How can a small protein grip a surface that is partly oily and partly charged? The target, an archaeal exosome subunit or possibly one domain of it, posed this problem with strands that displayed F12, F49, I56 and F101 among the basic R10 and R103, flanked by loops bearing both K14 and acidic residues. All structures and binding effects described here were inferred by computation, not observed.

Target sequence: MKVGTRVEIRVFLKEDDDISEVKKGLARLLPFDIETEKIGLEEQAAEGFNRKKITIFKVVLAKDRHINSFIRKLFARFTARQKEMIHGQLESRIDEGMNFFLRLDKESLIKENSLQVTDEGNCYHITLRVAAYPRTKNAAKKVIQALLASS

Starting binder, a 66-residue minibinder: FRLDRKGIRKEEDGDISFSFPVSEDDDDEIEDIVNDVQDAHPGRPFEVKLFRDPKGDPYVLIRLLQ

The predicted pose of the binder on its target:
């Protein structure tokens, strides 16, 4: 079953962050090695204030096998309470373009390998372009509801 | 939604720039703003630049690329 057509995962690397730890958190989200799968780790740099450096890492999953594997792993890791919370928030987590959004606390994932849903920065930001028919927000909500119920 | 407090500038090449006032000591605020802009324009490539106005007040500029 096809759940989505695109996943984007984004994380900031800030001046005080350890690059290997931030990449470790990203690897903890993925069910595969991106180099082996020939998926690029995109990188964009910006100079911050007081000469601090900010880097943004991005991974894009476009193949069905990568998207399905990622979504299966991710949703299997949520507790029943977390799934109930996400279910209750679907109106705000899905836009009219059928994009589903999650933010996962960076420190929790890096230090404890723990998924903690957040609405703040300092996060791994996830966007899923939901595959739904018809192409409406309401149909996308039903796809995510089914995913939450079956995981 | 933070986009209501920003300067919007349409560039000649079709790119769109947003500028927002920020606190220079709050990197999480900068990240929140970037994430909010990206949530409004998903899949759109972008550039981020931090700058100060002539009075020294800090801003973040986000440029959405065609």
């Amino acid at each position: 079953m096809k759940v989505g057509t695109r996943v984007e995962i984004r994380v900031f690397l800030k001046e005080d962050d350890d690059i290997s730890e931030v990449k470790k958190g990203l690897a903890r989200l993925l069910p595969f090695d991106i180099e082996t799968e020939k998926i690029g780790l995109e990188e964009q740099a910006a100079e911050g204030f007081n000469r601090k450096k900010i880097t943004i890492f991005k991974v894009v999953l476009a193949k069905d096998r990568h998207i399905n594997s990622f979504i299966r792993k991710l949703f299997a890791r949520f507790t029943a309470r977390q799934k109930e919370m996400i279910h209750g928030q679907l109106e705000s987590r899905i836009d009219e373009g059928m994009n589903f959004f999650l933010r996962l606390d960076k420190e929790s994932l890096i230090k404890e390998n723990s998924l903690q849903v957040t609405d703040e920065g300092n996060c791994y930001h996830i966007t899923l372009r939901v595959a739904a028919y018809p192409r409406t927000k309401n149909a996308a909500k039903k796809v995510i509801q089914a995913l939450l119920a079956s995981s | 939604f933070r986009l209501d407090r920003k300067g919007i500038r349409k560039e000649e090449d079709g790119d769109i720039s947003f500028s927002f006032p920020v606190s220079e000591d709050d990197d999480d605020e900068i990240e929140d703003i970037v994430n909010d802009v990206q949530d409004a324009h998903p899949g759109r490539p972008f550039e981020v630049k931090l700058f100060r106005d002539p009075k020294g007040d800090p801003y973040v500029l986000i440029r959405l690329l065609q």

The starting binder laid its first helix and third strand against this surface, and served as the running best until a candidate surpassed it.

The first candidate carried F46Y. The binder's F46, in the third strand, rested against target R10 and I56 and made a backbone hydrogen bond to Q44. By the model's reckoning, the variant was a weaker binder than the running best. No reliable bound arrangement emerged, leaving it unclear why an added hydroxyl mattered here.

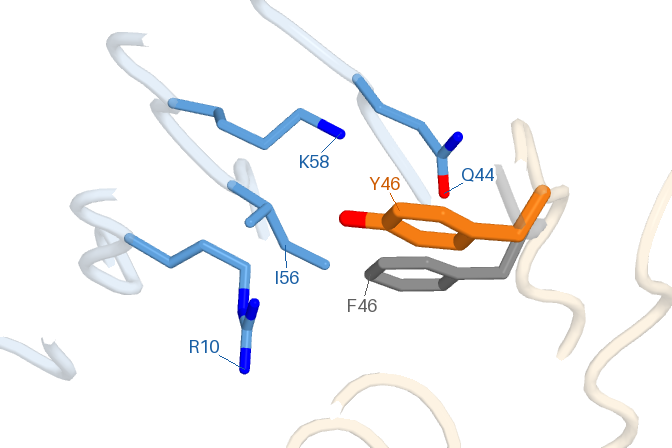
F46Y is shown with the old side chain in gray, the new one in orange, and target R10, Q44, I56 and K58 in blue. Only one of the repeated predictions is pictured each time, with dashes for its possible hydrogen bonds; the description keeps to bonds found in a majority of the models.

V48I enlarged a residue of the same strand that only grazed target Q44, A46 and I56. With V48I, the binder was expected to bind just as tightly. Isoleucine grazed the same residues, so its extra carbon apparently found little to hold.

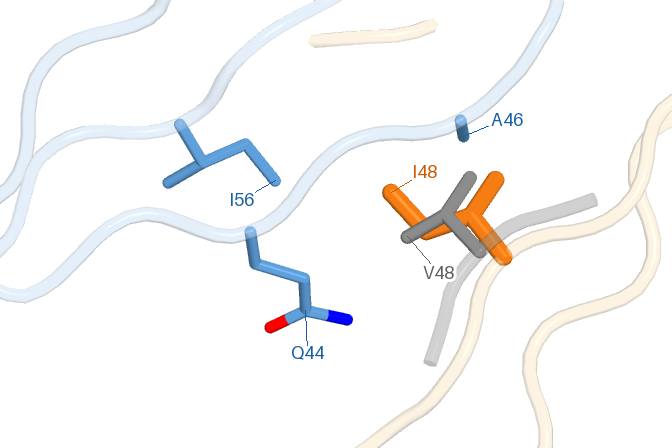
V48I is shown with target Q44, A46 and I56.

E31Q/D39L removed two acids from the binder's helix. E31 lay against target F12 and G121, formed a salt bridge with K14 and hydrogen-bonded to the backbone of N122 and C123. D39 leaned on target F101, paired with R103 and hydrogen-bonded to H125. The sequence containing E31Q/D39L was predicted to bind more loosely. Its placement was uncertain; lost charge pairing was a plausible cause, though neither change could be blamed individually.

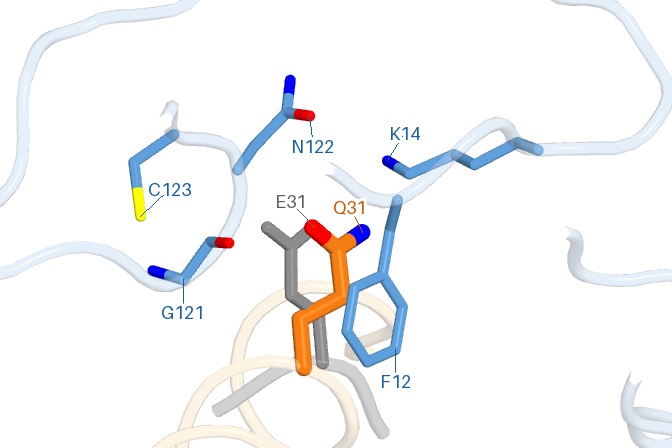
E31Q is shown with target F12, K14, G121, N122 and C123.

E31K reversed the charge of the glutamate held between target K14 and the N122–C123 backbone. The predicted affinity was compromised, and the model found no convincing complex. Lysine would probably repel K14, and it cannot accept hydrogen bonds as a carboxylate does.

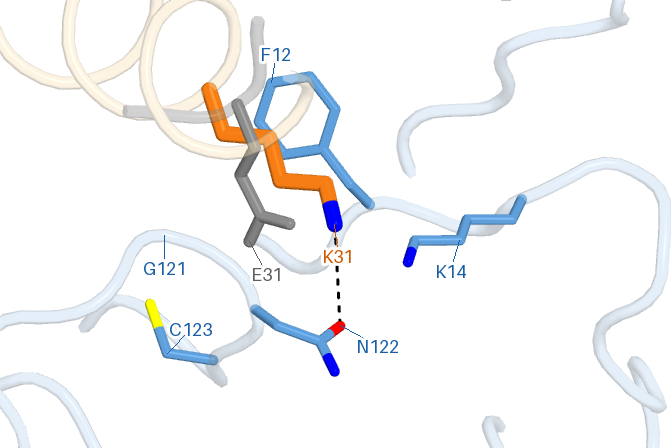
E31K is shown with target F12, K14, G121, N122 and C123.

R52K changed a third-strand arginine that lay against target F49. As far as modelled binding went, R52K was neutral. Lysine kept the contact, suggesting that either long, positive side chain could cover the aromatic ring.

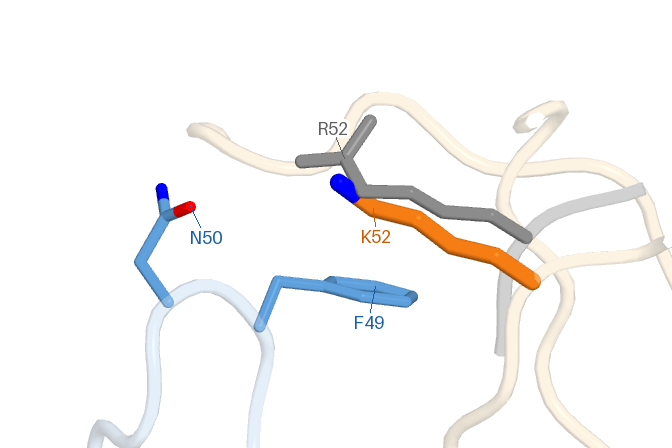
R52K is shown with target F49 and N50.

In E47K/F51N, the binder's original third-strand residues only brushed the target, E47 at Q44 and F51 at F49. The variant's computed binding was on par with that of the running best. Both replacements remained peripheral, which probably explained the tolerance for such different chemistry.

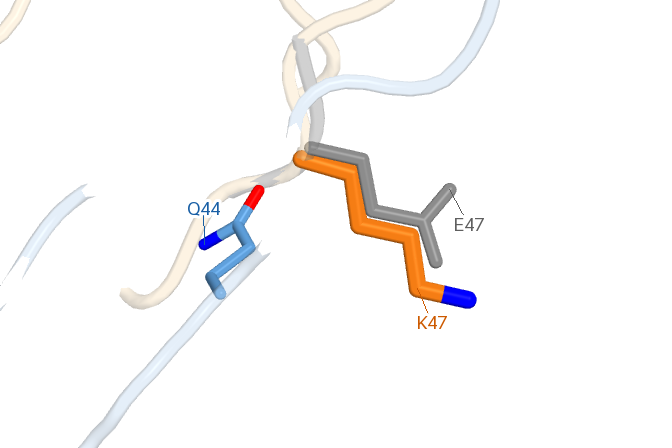
E47K is shown with target Q44.

D28H/P42D altered the helix residue D28, which formed a salt bridge with target K14, and the loop residue P42, which touched target N99. The model judged this variant a weaker binder than the running best and could not place it reliably. Losing the salt bridge or bringing an acid near target D95 could each have contributed.

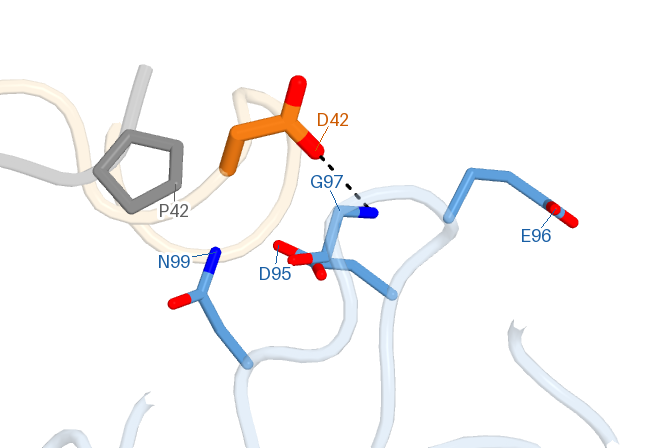
P42D is shown with target D95, E96, G97 and N99.

G43A added a methyl group to a binder loop that skimmed target R6 and E8. With G43A, the binder was expected to hold on just as tightly. Alanine made no persistent target contact, consistent with a position on the fringe of the site.

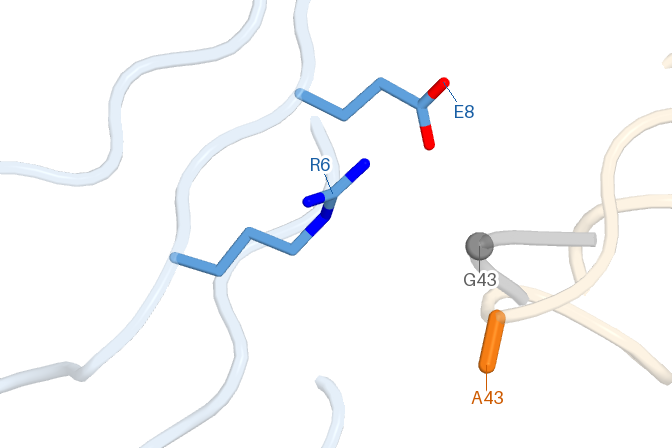
G43A is shown with target R6 and E8.

N35R/E47R replaced the helix residue N35, which sat against target R103 and H125, and E47, with its faint contact to target Q44. This sequence was predicted to bind more loosely, with no dependable docking arrangement. Since lysine had been tolerated at binder position 47, suspicion fell on crowding and repulsion between the new R35 and target R103, although N35R was not tested alone.

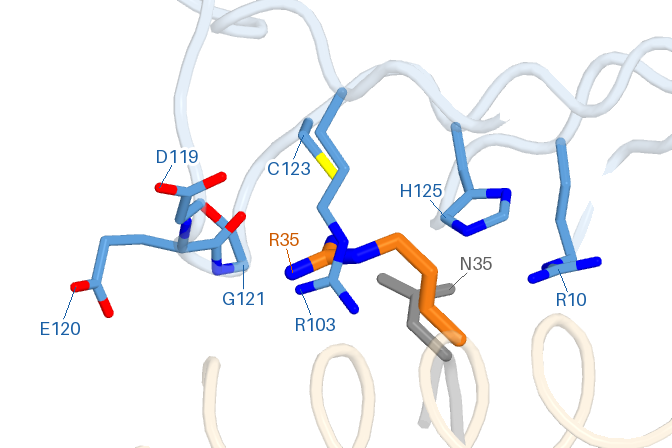
N35R is shown on the variant laid onto the earlier design's pose, with target residues including R10, R103, E120 and H125.

D28R put a base in place of the aspartate paired with target K14. Predicted affinity was compromised, and the complex was poorly defined. Both replacements tried at binder position 28 had removed its negative charge, supporting the inference that K14 favored an acidic partner there.

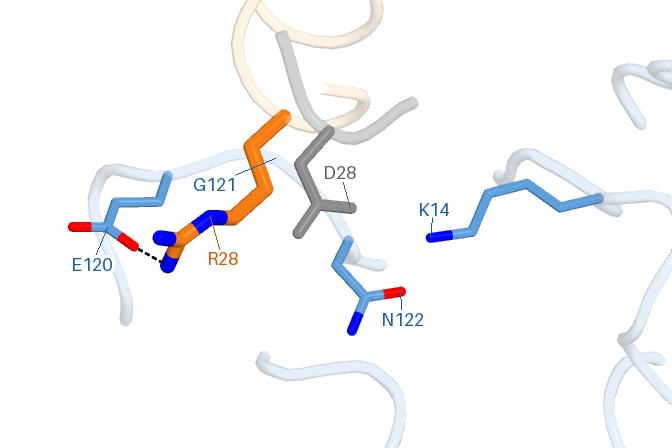
D28R is shown with target K14, E120, G121 and N122.

R52G removed the side chain that lay against target F49. For modelled binding, the change was detrimental, and no trustworthy complex resulted. Unlike lysine, glycine offered nothing to cover the ring, and its flexibility may also have loosened the strand.

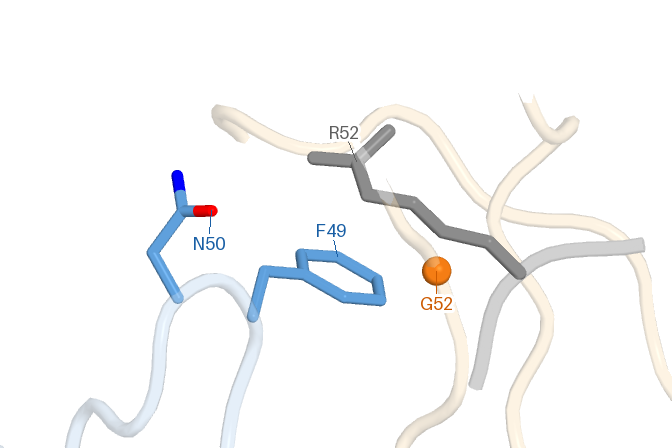
R52G is shown with target F49 and N50.

Y59F removed a hydroxyl from a fourth-strand residue that had only glancing contact with target F49. The variant's computed binding matched that of the running best. Phenylalanine was equally marginal, so the hydroxyl seemed to contribute little.

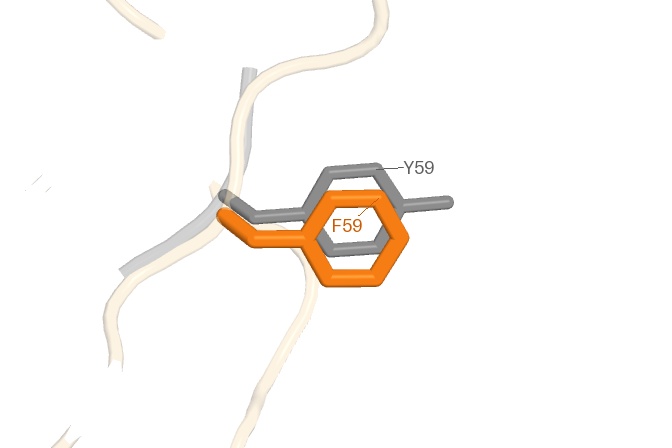
Y59F is shown with no target residue close enough to be drawn.

Q38L changed a helix glutamine that both rested on target R10 and hydrogen-bonded to it. By the model's reckoning, the variant was a far stronger binder, and it became the running best. Leucine gave up the hydrogen bond but stayed against R10, while binder D39 gained a salt bridge to R10 and binder V48 settled against target I56. Leucine may have suited the arginine's hydrocarbon stem while freeing its charged tip for D39. It also generally favors helices.

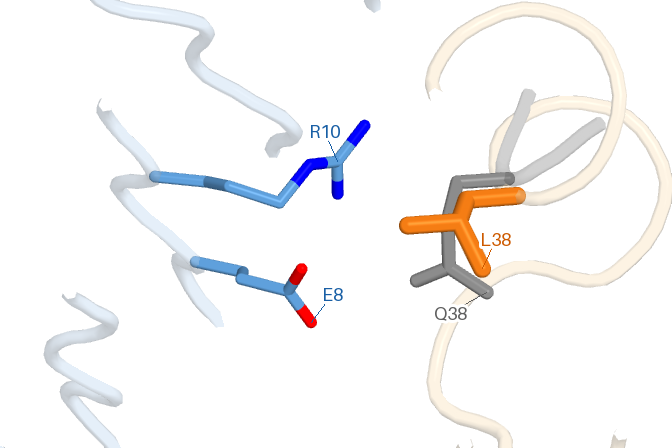
Q38L is shown with target E8 and R10.

On this new background, E24M/D39K replaced the loop residue E24, which touched target F49, and D39, which paired with target R10 and R103 and also contacted F101 and H125. With these changes, the binder was expected to bind far less tightly. No credible complex was obtained. A lysine facing two arginines was the likelier culprit, but the methionine's effect was not separated from it.

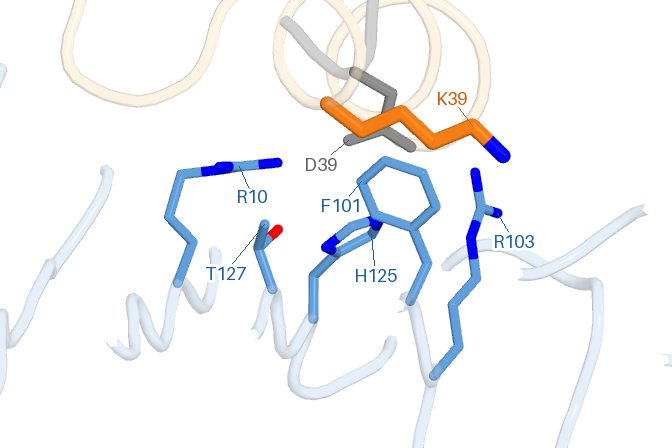
D39K is shown with target R10, F101, R103, H125 and T127.

F46Y was then tried with L38 present. Binder F46 now lay against target I56 and K58 and still made its backbone hydrogen bond to Q44. The sequence containing F46Y was predicted to bind with unchanged tightness. Tyrosine kept the backbone bond but lost those side-chain contacts. Perhaps the improved interface could absorb a change that the starting one could not.

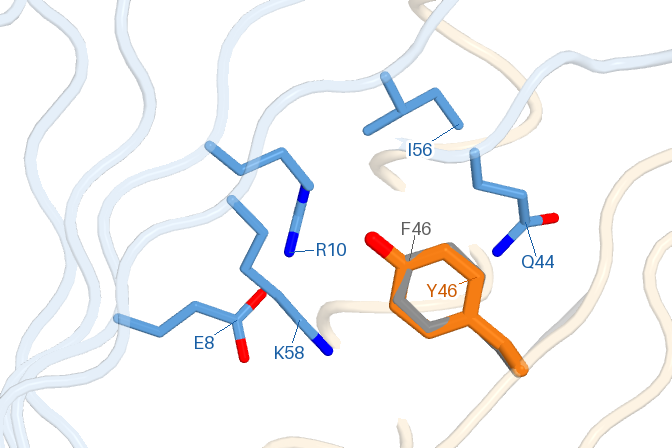
F46Y is shown with target E8, R10, Q44, I56 and K58.

I30Y/P42V changed the helix residue I30, which touched target I54, and the loop residue P42, which touched target N99. Predicted affinity improved, and this candidate became the running best. Y30 reached target F12 and K14 as well as I54, while V42 contacted F101 as well as N99. Binder D27 gained a backbone hydrogen bond to K14, and D28 settled against target G121 and N122. In exchange, the binder lost the V22 contact with F49, the D39 salt bridge to R10 and a V48 backbone bond to Q44. Broader coverage of the target's aromatic rings plausibly explained the gain, though neither change was tested alone.

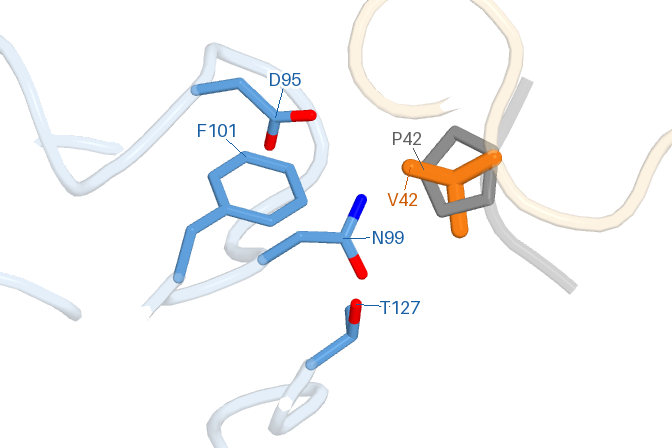
P42V is shown with target D95, N99, F101 and T127.

F46Y was applied to this design too, where binder F46 lay against target Q44 and I56 and hydrogen-bonded to Q44 through the backbone. As far as modelled binding went, it was neutral. Tyrosine retained the Q44 contacts and lost I56, offering no evident advantage.

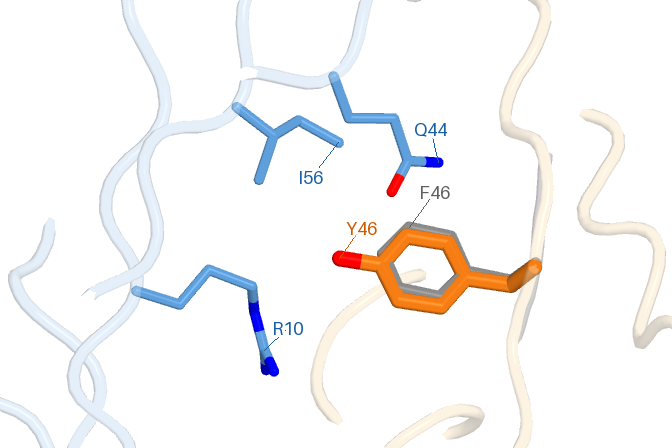
F46Y is shown with target R10, Q44 and I56.

The best design overall carried I30Y/Q38L/P42V. It was predicted to bind far better than the starting binder, with a confidently modelled interface.

Final binder sequence: FRLDRKGIRKEEDGDISFSFPVSEDDDDEYEDIVNDVLDAHVGRPFEVKLFRDPKGDPYVLIRLLQ

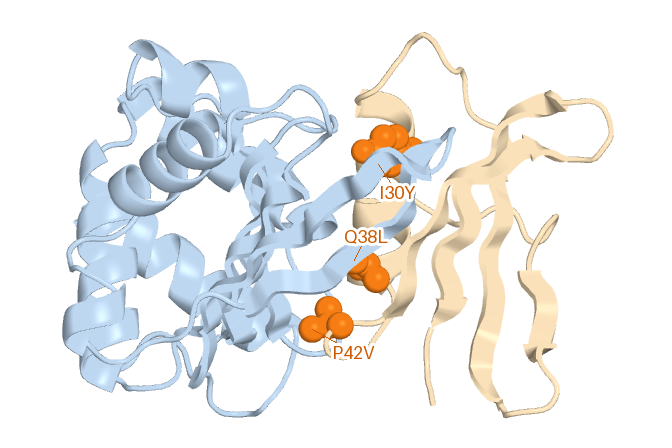
The whole final complex is shown with the target in pale blue, the binder in pale orange, and side chains that differ from the start as orange spheres.

Taken together, the predictions favored a helix combining well-placed acids with hydrophobic coverage. They favored acids at binder positions 28 and 31 for target K14, and at 39 for target R103, although 39 was changed only in pairs. Leucine at 38, against target R10, gave the clearest single gain. Tyrosine at 30 and valine at 42 were favored together, reaching target F12 and F101 respectively.

Along the binder's third strand, backbone hydrogen bonds joined positions 46, 48 and 50 to target Q44 and E47. The predictions favored a long side chain, arginine or lysine, at 52 against target F49, and phenylalanine at 46, where tyrosine never helped. The substitutions tried at 43, 48 and 59, and E47K/F51N, made little difference. The changes to avoid, on these predictions, were glycine at 52 and positive charge at 28 or 31, and probably also positive charge at 35 or 39, which faced the target's arginines.